Nanobody variants against a bacterial anti-sigma factor antagonist

The target is a bacterial anti-sigma factor antagonist: MASDVTRFNIQTIDGVTIAKFIDNRILDEATIQVIGEQMYRLVDDHGLRKVVLDFESVEHLSSAALGKLINMKKKMDAAGGQLAMCSLRSELLKIFKVTKLTKVFDIHASVEKALKGF

The starting nanobody, numbered sequentially along its chain: EVQLLESGGGEVQPGGSLRLSCAASGFTDRILVSSWYRQAPGKQREWVSEIILGGYIFYAESVKGRFTISRDNAKNTLYLQMSSLRAEDTAVYYCAKLEIGPQLDGKIHWGQGTLVTVKP

Co-folded model of the target and the binder:
Amino acid sequence: MASDVTRFNIQTIDGVTIAKFIDNRILDEATIQVIGEQMYRLVDDHGLRKVVLDFESVEHLSSAALGKLINMKKKMDAAGGQLAMCSLRSELLKIFKVTKLTKVFDIHASVEKALKGF
Amino acid sequence: EVQLLESGGGEVQPGGSLRLSCAASGFTDRILVSSWYRQAPGKQREWVSEIILGGYIFYAESVKGRFTISRDNAKNTLYLQMSSLRAEDTAVYYCAKLEIGPQLDGKIHWGQGTLVTVKP
């Protein structure tokens, strides 16, 4: 089944899908590919247009994972949807700031705050 | 070793145009940000424009509508097309690129700069 090896905990609140990363470390190439594929299927296969990515559990990201997030943003934009991110740890948020990804992504401190933007 | 080489600077009249180029080589990791900065005499270096990962483009308010950043990935070259130039655009223009390794260990690289002078 498509959900047998899931990398996200999914819940829906008021029509918004909250996809919470399960992995603490998103560093190796195989893991990054699976995460990217599952994330993209939210838009491509399930037709979701209001998505929050929740990073509460994520301690480490690689630069390759940033590429997958950019592709997700582009995919959501092309579909006319809305993508938010939340709960980035301060170390990760610092990287998003120095790379100017804070100008690309709608980033919030918490799920609750992210939901207010929908 | 990383090399960034700017070119295309020179003198121009107000309202004129110039195209700056930055040829890049020697990178071994992912480039997340390619930027133009400028530094006028006696002033701090200021950000002008950038292309980040994914092809998103941003401009400083002072140059929006007048400057256009672009790149040619096949030639590994970053461009800044400057038009409607004004006296306050006089500065040394620098190319900068943020290289980032697999564990998000970033390093910013700078070119030597190319002088743009807008004369009355």

All structures and binding outcomes here are computed predictions, and none has been checked by experiment.

The first mutant is I52→E, in the binder's CDR2, where isoleucine rests against target K100 and V104. Predicted affinity falls, and the starting design remains the running best. No reliable bound arrangement emerges. Although glutamate might seem a good partner for lysine, this spot probably needs a nonpolar group against the valine and the lysine's hydrocarbon stem.

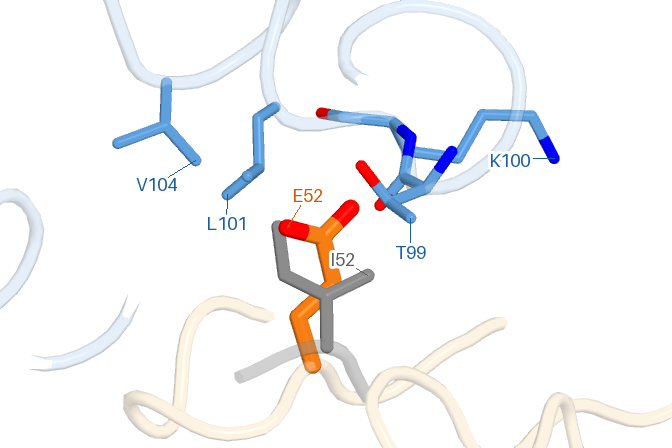
I52→E overlaid on the earlier pose, with the old side chain gray, the new one orange, and target T99, K100, L101 and V104 blue. The close-ups each come from a single predicted structure, whose polar contacts are dashed; the text counts only contacts that most of the models share.

In G54→Y + I100→L, the glycine's backbone hydrogen-bonds to target K74, while the CDR3 isoleucine grazes target S63, I95 and T99. The pair is predicted to weaken binding and is dropped. The mutant cannot be placed with confidence. Tyrosine may crowd the target helix, but the two effects cannot be separated.

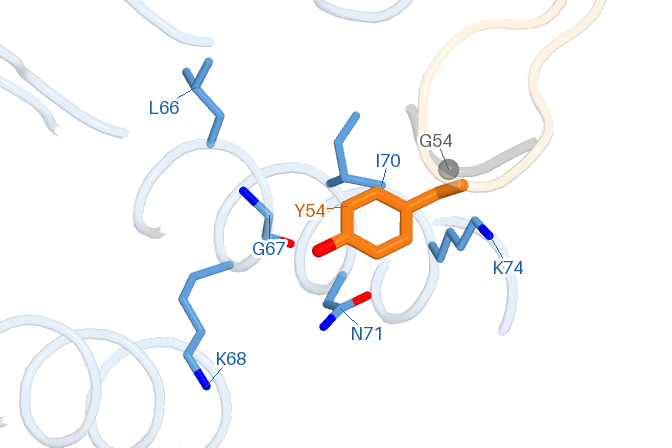
G54→Y overlaid on the earlier pose, near target G67, I70, N71 and K74.

I108→E changes a CDR3 residue that has no lasting contact with the target. The modelled interface improves, and this mutant becomes the running best. Glutamate makes no lasting contact either, so contacts do not explain the gain.

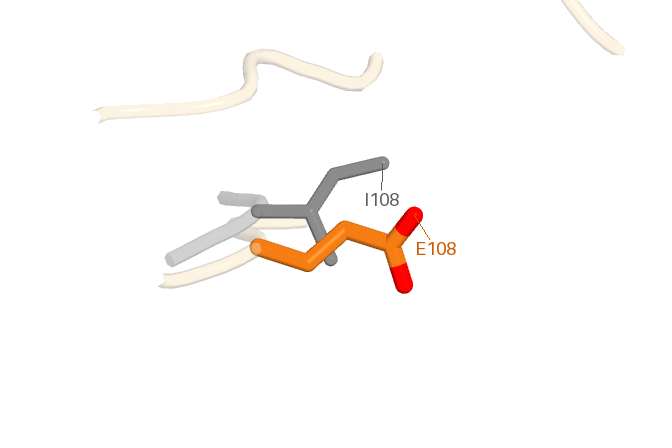
I108→E, with no target residue close enough to draw.

G54→E alters only the glycine whose backbone bonds to target K74. The predicted effect is negative, so glycine stays. No dependable pose is found, despite the prospect of pairing opposite charges. Together with the tyrosine mutant, this suggests that the loop needs glycine's small size or unusual backbone freedom.

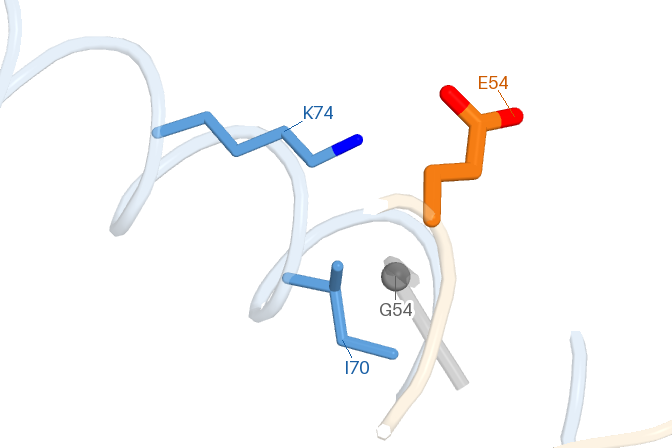
G54→E beside target I70 and K74.

L53→F enlarges a CDR2 leucine that sits against target L66 and I70. The modelled interface deteriorates, and leucine is kept. Phenylalanine touches target G67 and I70 but not L66, and binder Y56 loses the contact with I70 that it has in the running best. The ring probably fits this helix less snugly and disturbs its neighbour.

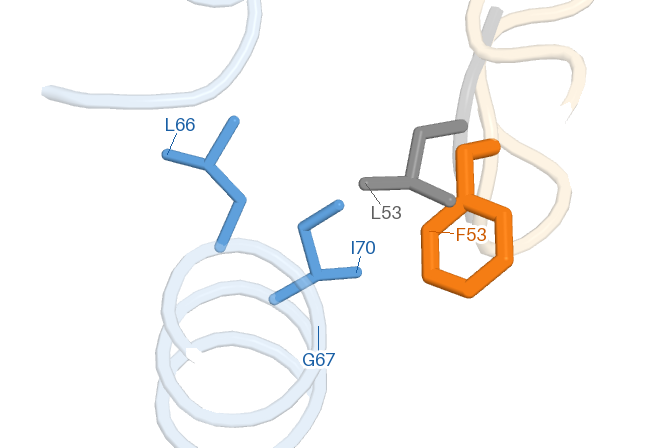
L53→F with target L66, G67 and I70.

G101→S adds a small side chain to a CDR3 position that now only brushes target S63. Predicted affinity rises sharply, and the mutation joins E108 in the running best. Serine itself still only brushes S63. Elsewhere, binder V33 gains contact with target K100 and binder I100 with target T99, while binder R30 eases off target S63 and binder L104 off target L66. Serine may restrain the loop in a favorable shape.

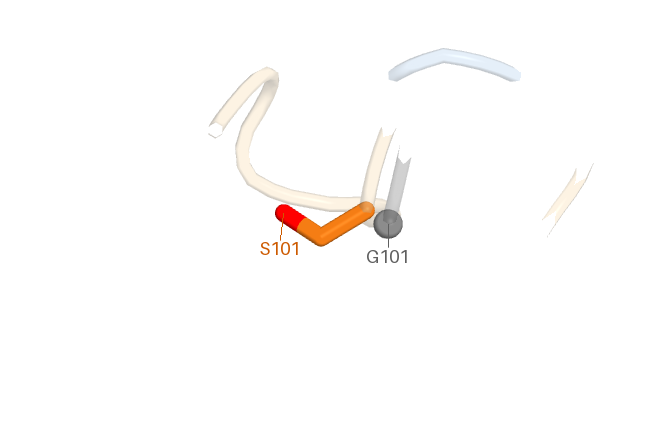
G101→S, with no target residue near enough to show.

D29→F + G106→A changes one residue in CDR1 and one in CDR3, neither in regular contact with the target. The pair is predicted to strengthen binding, and both are carried forward. Neither new residue engages the target, and binder I100 loosens from target T99. The contacts offer no explanation, and neither mutation can be credited alone.

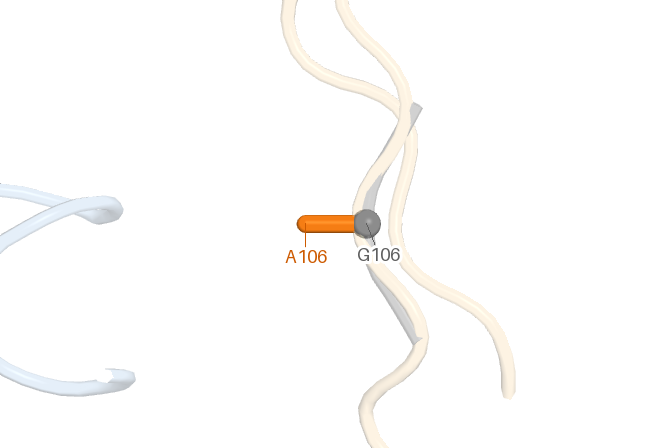
G106→A, with no target residue within drawing range.

F58→Q replaces a CDR2 ring that lies against target K103. The predicted effect is strongly negative, and the running best stands. The mutant has no convincing docked position. A flat ring can cover the hydrocarbon part of a lysine, which polar, flexible glutamine probably does poorly.

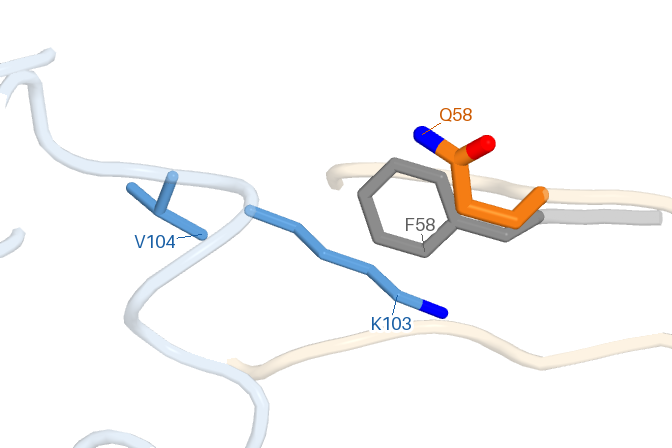
F58→Q next to target K103 and V104.

Y56→M exchanges the CDR2 tyrosine that spans target I70, K74 and V104 for a flexible nonpolar chain. Predicted affinity falls steeply, so tyrosine is retained. With no trustworthy pose there are no new contacts to read, but methionine may lack the breadth and rigidity to bridge these residues.

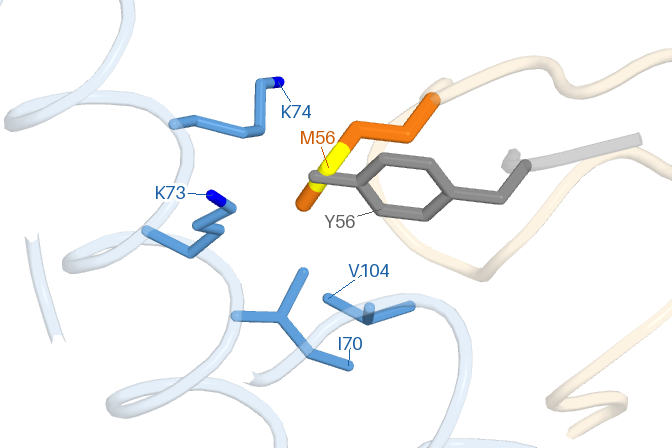
Y56→M among target I70, K73, K74 and V104.

Y56→L puts a branched side chain in place of the same tyrosine, facing target I70, K74 and V104. It is predicted to impair binding severely and is set aside. The binder's placement is again uncertain. Hydrophobicity alone seems insufficient here, and the ring, its hydroxyl or both may be needed.

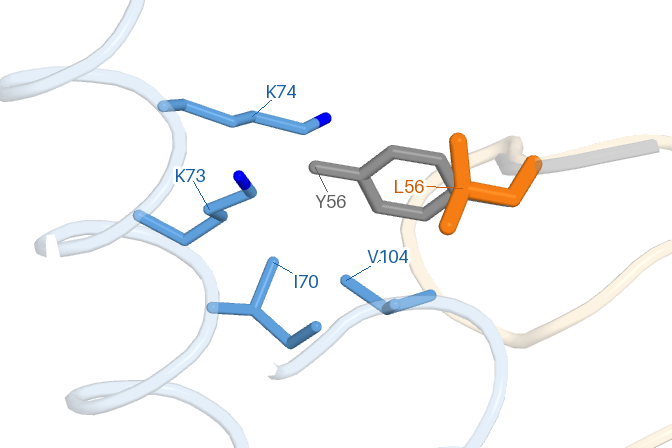
Y56→L overlaid on the earlier pose, with target I70, K73, K74 and V104.

R30→G removes a CDR1 side chain that skims target S63 and A64. Predicted affinity is essentially unchanged, and the running best keeps arginine. Glycine makes no persistent contact, while binder I100 settles back against target T99. The arginine's light touch apparently contributes little.

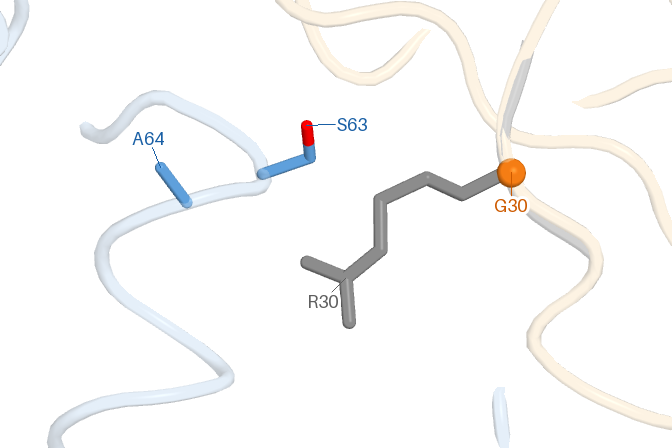
R30→G near target S63 and A64.

L98→V shortens a CDR3 leucine that presses on target V98 and T99. The predicted effect is about neutral, and leucine stays. The binder's new valine only grazes target V98 and no longer reaches T99, which suggests that this packing is dispensable.

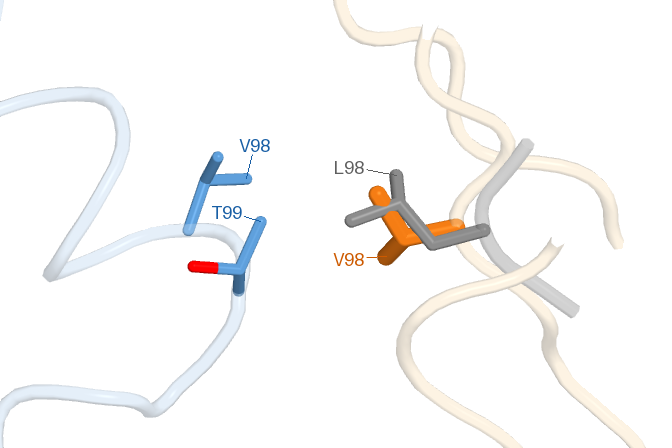
Binder L98→V beside target V98 and T99.

R30→Y + Y56→E changes both the arginine that skims target S63 and A64 and the tyrosine on target I70, K74 and V104. The modelled interface deteriorates greatly, and neither mutation is kept. No reliable complex is predicted. Losing Y56 is a plausible cause, given the single mutations there, though Y30 may contribute.

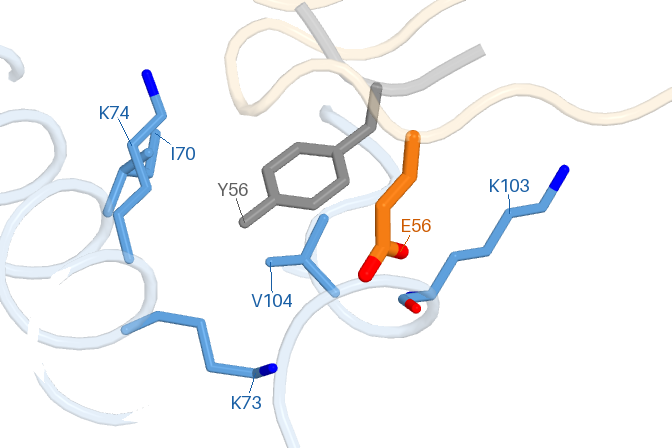
Y56→E with target I70, K73, K74, K103 and V104.

R30→L + I52→L replaces the same arginine along with the isoleucine that now rests on target K100. Predicted affinity falls a long way, leaving the running best in place. Binder L30 packs against target S63, L52 still meets target K100, and binder L104 regains target L66. However, binder V33, L53 and L98 lose their packing with target T99, L66 and V98, respectively. Leucine's different branching at 52 may shift the binding face, but neither mutation is tested alone.

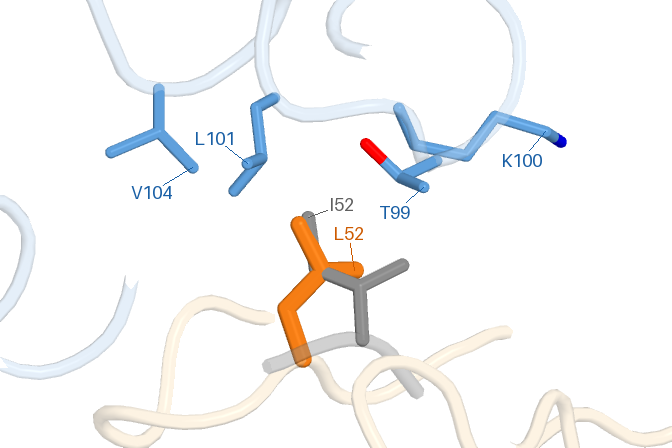
I52→L facing target T99, K100, L101 and V104.

V33→I adds one carbon to a CDR1 valine nestled against target T99 and K100. The mutation is predicted to weaken binding greatly and is discarded. Isoleucine touches the same residues, so the contacts do not account for the loss. The space may simply be too tight for a larger side chain.

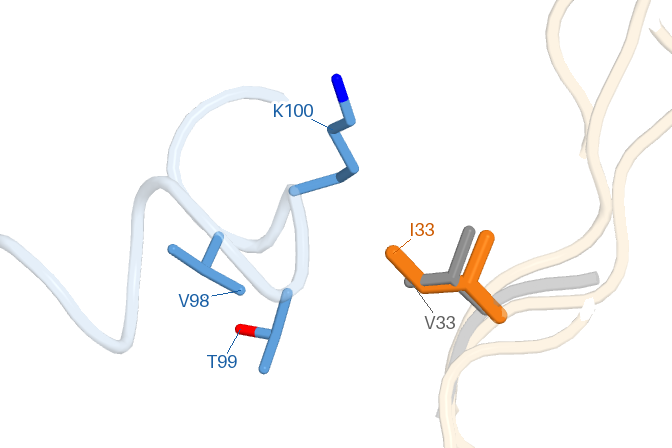
V33→I against target V98, T99 and K100.

I100→T + L104→D makes two CDR3 residues polar. The isoleucine lightly touches target S63, I95 and T99, while the leucine lies against target L61, S62, S63 and I95. The predicted effect is heavily negative, and the pair is not adopted. Threonine only brushes S63, aspartate loses I95 and merely grazes L61 through S63, and binder P102 loses its backbone hydrogen bond to target S63. A charge on this partly nonpolar patch is probably costly, although threonine may share the blame.

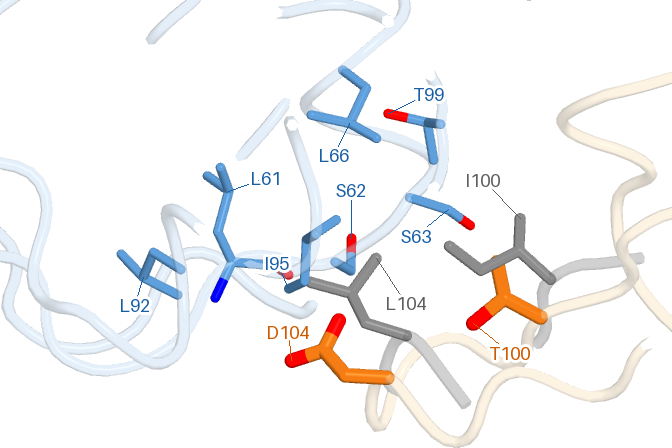
I100→T + L104→D with target L61, S62, S63, I95 and T99.

P102→Y replaces the CDR3 proline whose backbone bonds to that of target S63. The modelled interface is about as good as before, so proline remains. Tyrosine preserves that bond, adds another to the backbone of target L27, and packs against target L27 and S62. Binder L104 also recovers target L66. The added contacts may be offset by the loss of proline's rigidity.

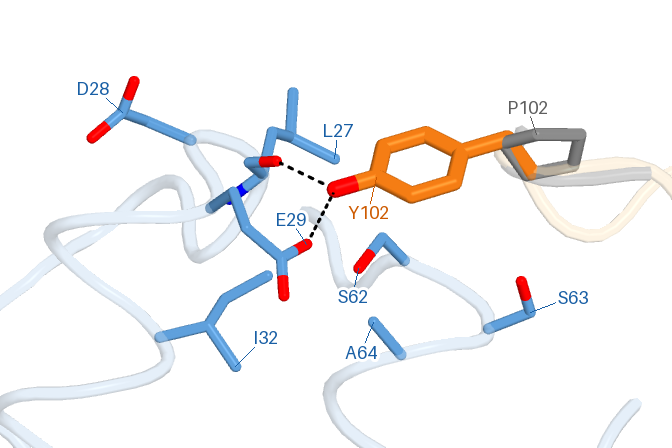
P102→Y near target L27, S62 and S63.

R30→Y + I52→L changes the arginine near target S63 and A64 and the isoleucine on target K100. The combination is predicted to impair binding markedly and is not retained. Binder Y30 lies against S63 and A64, and L52 keeps K100, but binder L53 loses target L66 and P102 loses its bond to target S63. Both mutants containing L52 fare badly, which casts suspicion on it without isolating it.

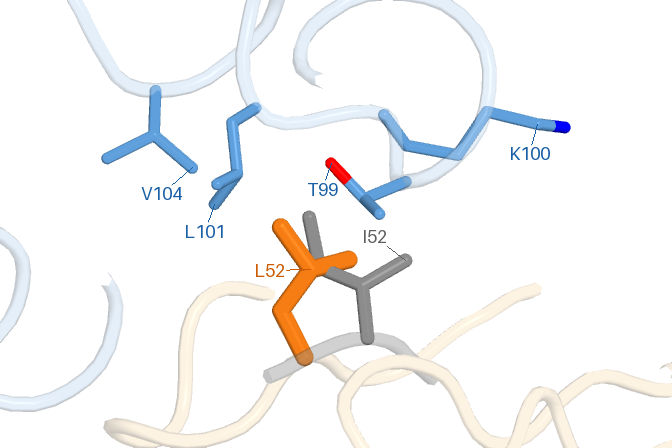
I52→L alongside target T99, K100, L101 and V104.

The best design overall carries D29→F + G101→S + G106→A + I108→E, and its confidently modelled interface is much better than that of the start: EVQLLESGGGEVQPGGSLRLSCAASGFTFRILVSSWYRQAPGKQREWVSEIILGGYIFYAESVKGRFTISRDNAKNTLYLQMSSLRAEDTAVYYCAKLEISPQLDAKEHWGQGTLVTVKP

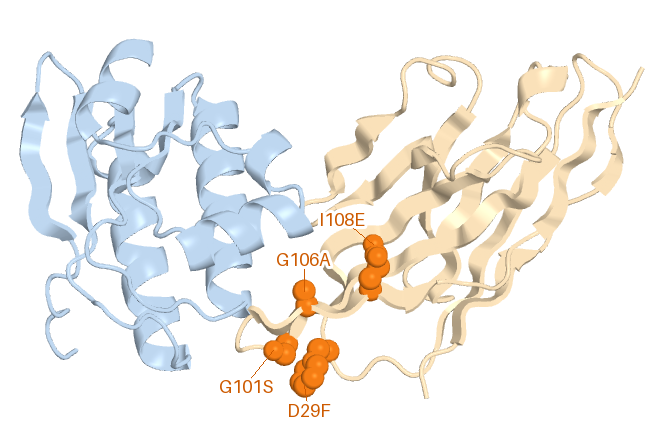
The final complex, with the target pale blue, the binder pale orange, and side chains that differ from the start as orange spheres.

Against this target, the predictions favor closely fitted nonpolar and aromatic side chains, especially in CDR2. Binder L53 covers target L66 and I70, Y56 bridges target I70, K74 and V104, and I52 and F58 lie against target K100 and K103, respectively. Glycine suits position 54, where the backbone bonds to target K74. Binder E50 forms a salt bridge with target K103, but every mutant adding glutamate at 52, 54 or 56 lowers predicted affinity, despite the nearby lysines.

In CDR1, binder L32 and V33 meet target T99, and valine is preferred to the larger isoleucine at 33. In CDR3, the predictions favor keeping a nonpolar L104 against target L61 and I95, along with the backbone bond from position 102 to target S63. They also favor residues that make little or no contact: binder S101, E108, and the pair F29 and A106. Binder positions 30, 98 and 102 each tolerate a substitution without gain. The changes to avoid are extra bulk at 33, 53 or 54, loss of the ring at 56 or 58, new charges on the packed face and, less certainly, altered branching at 52.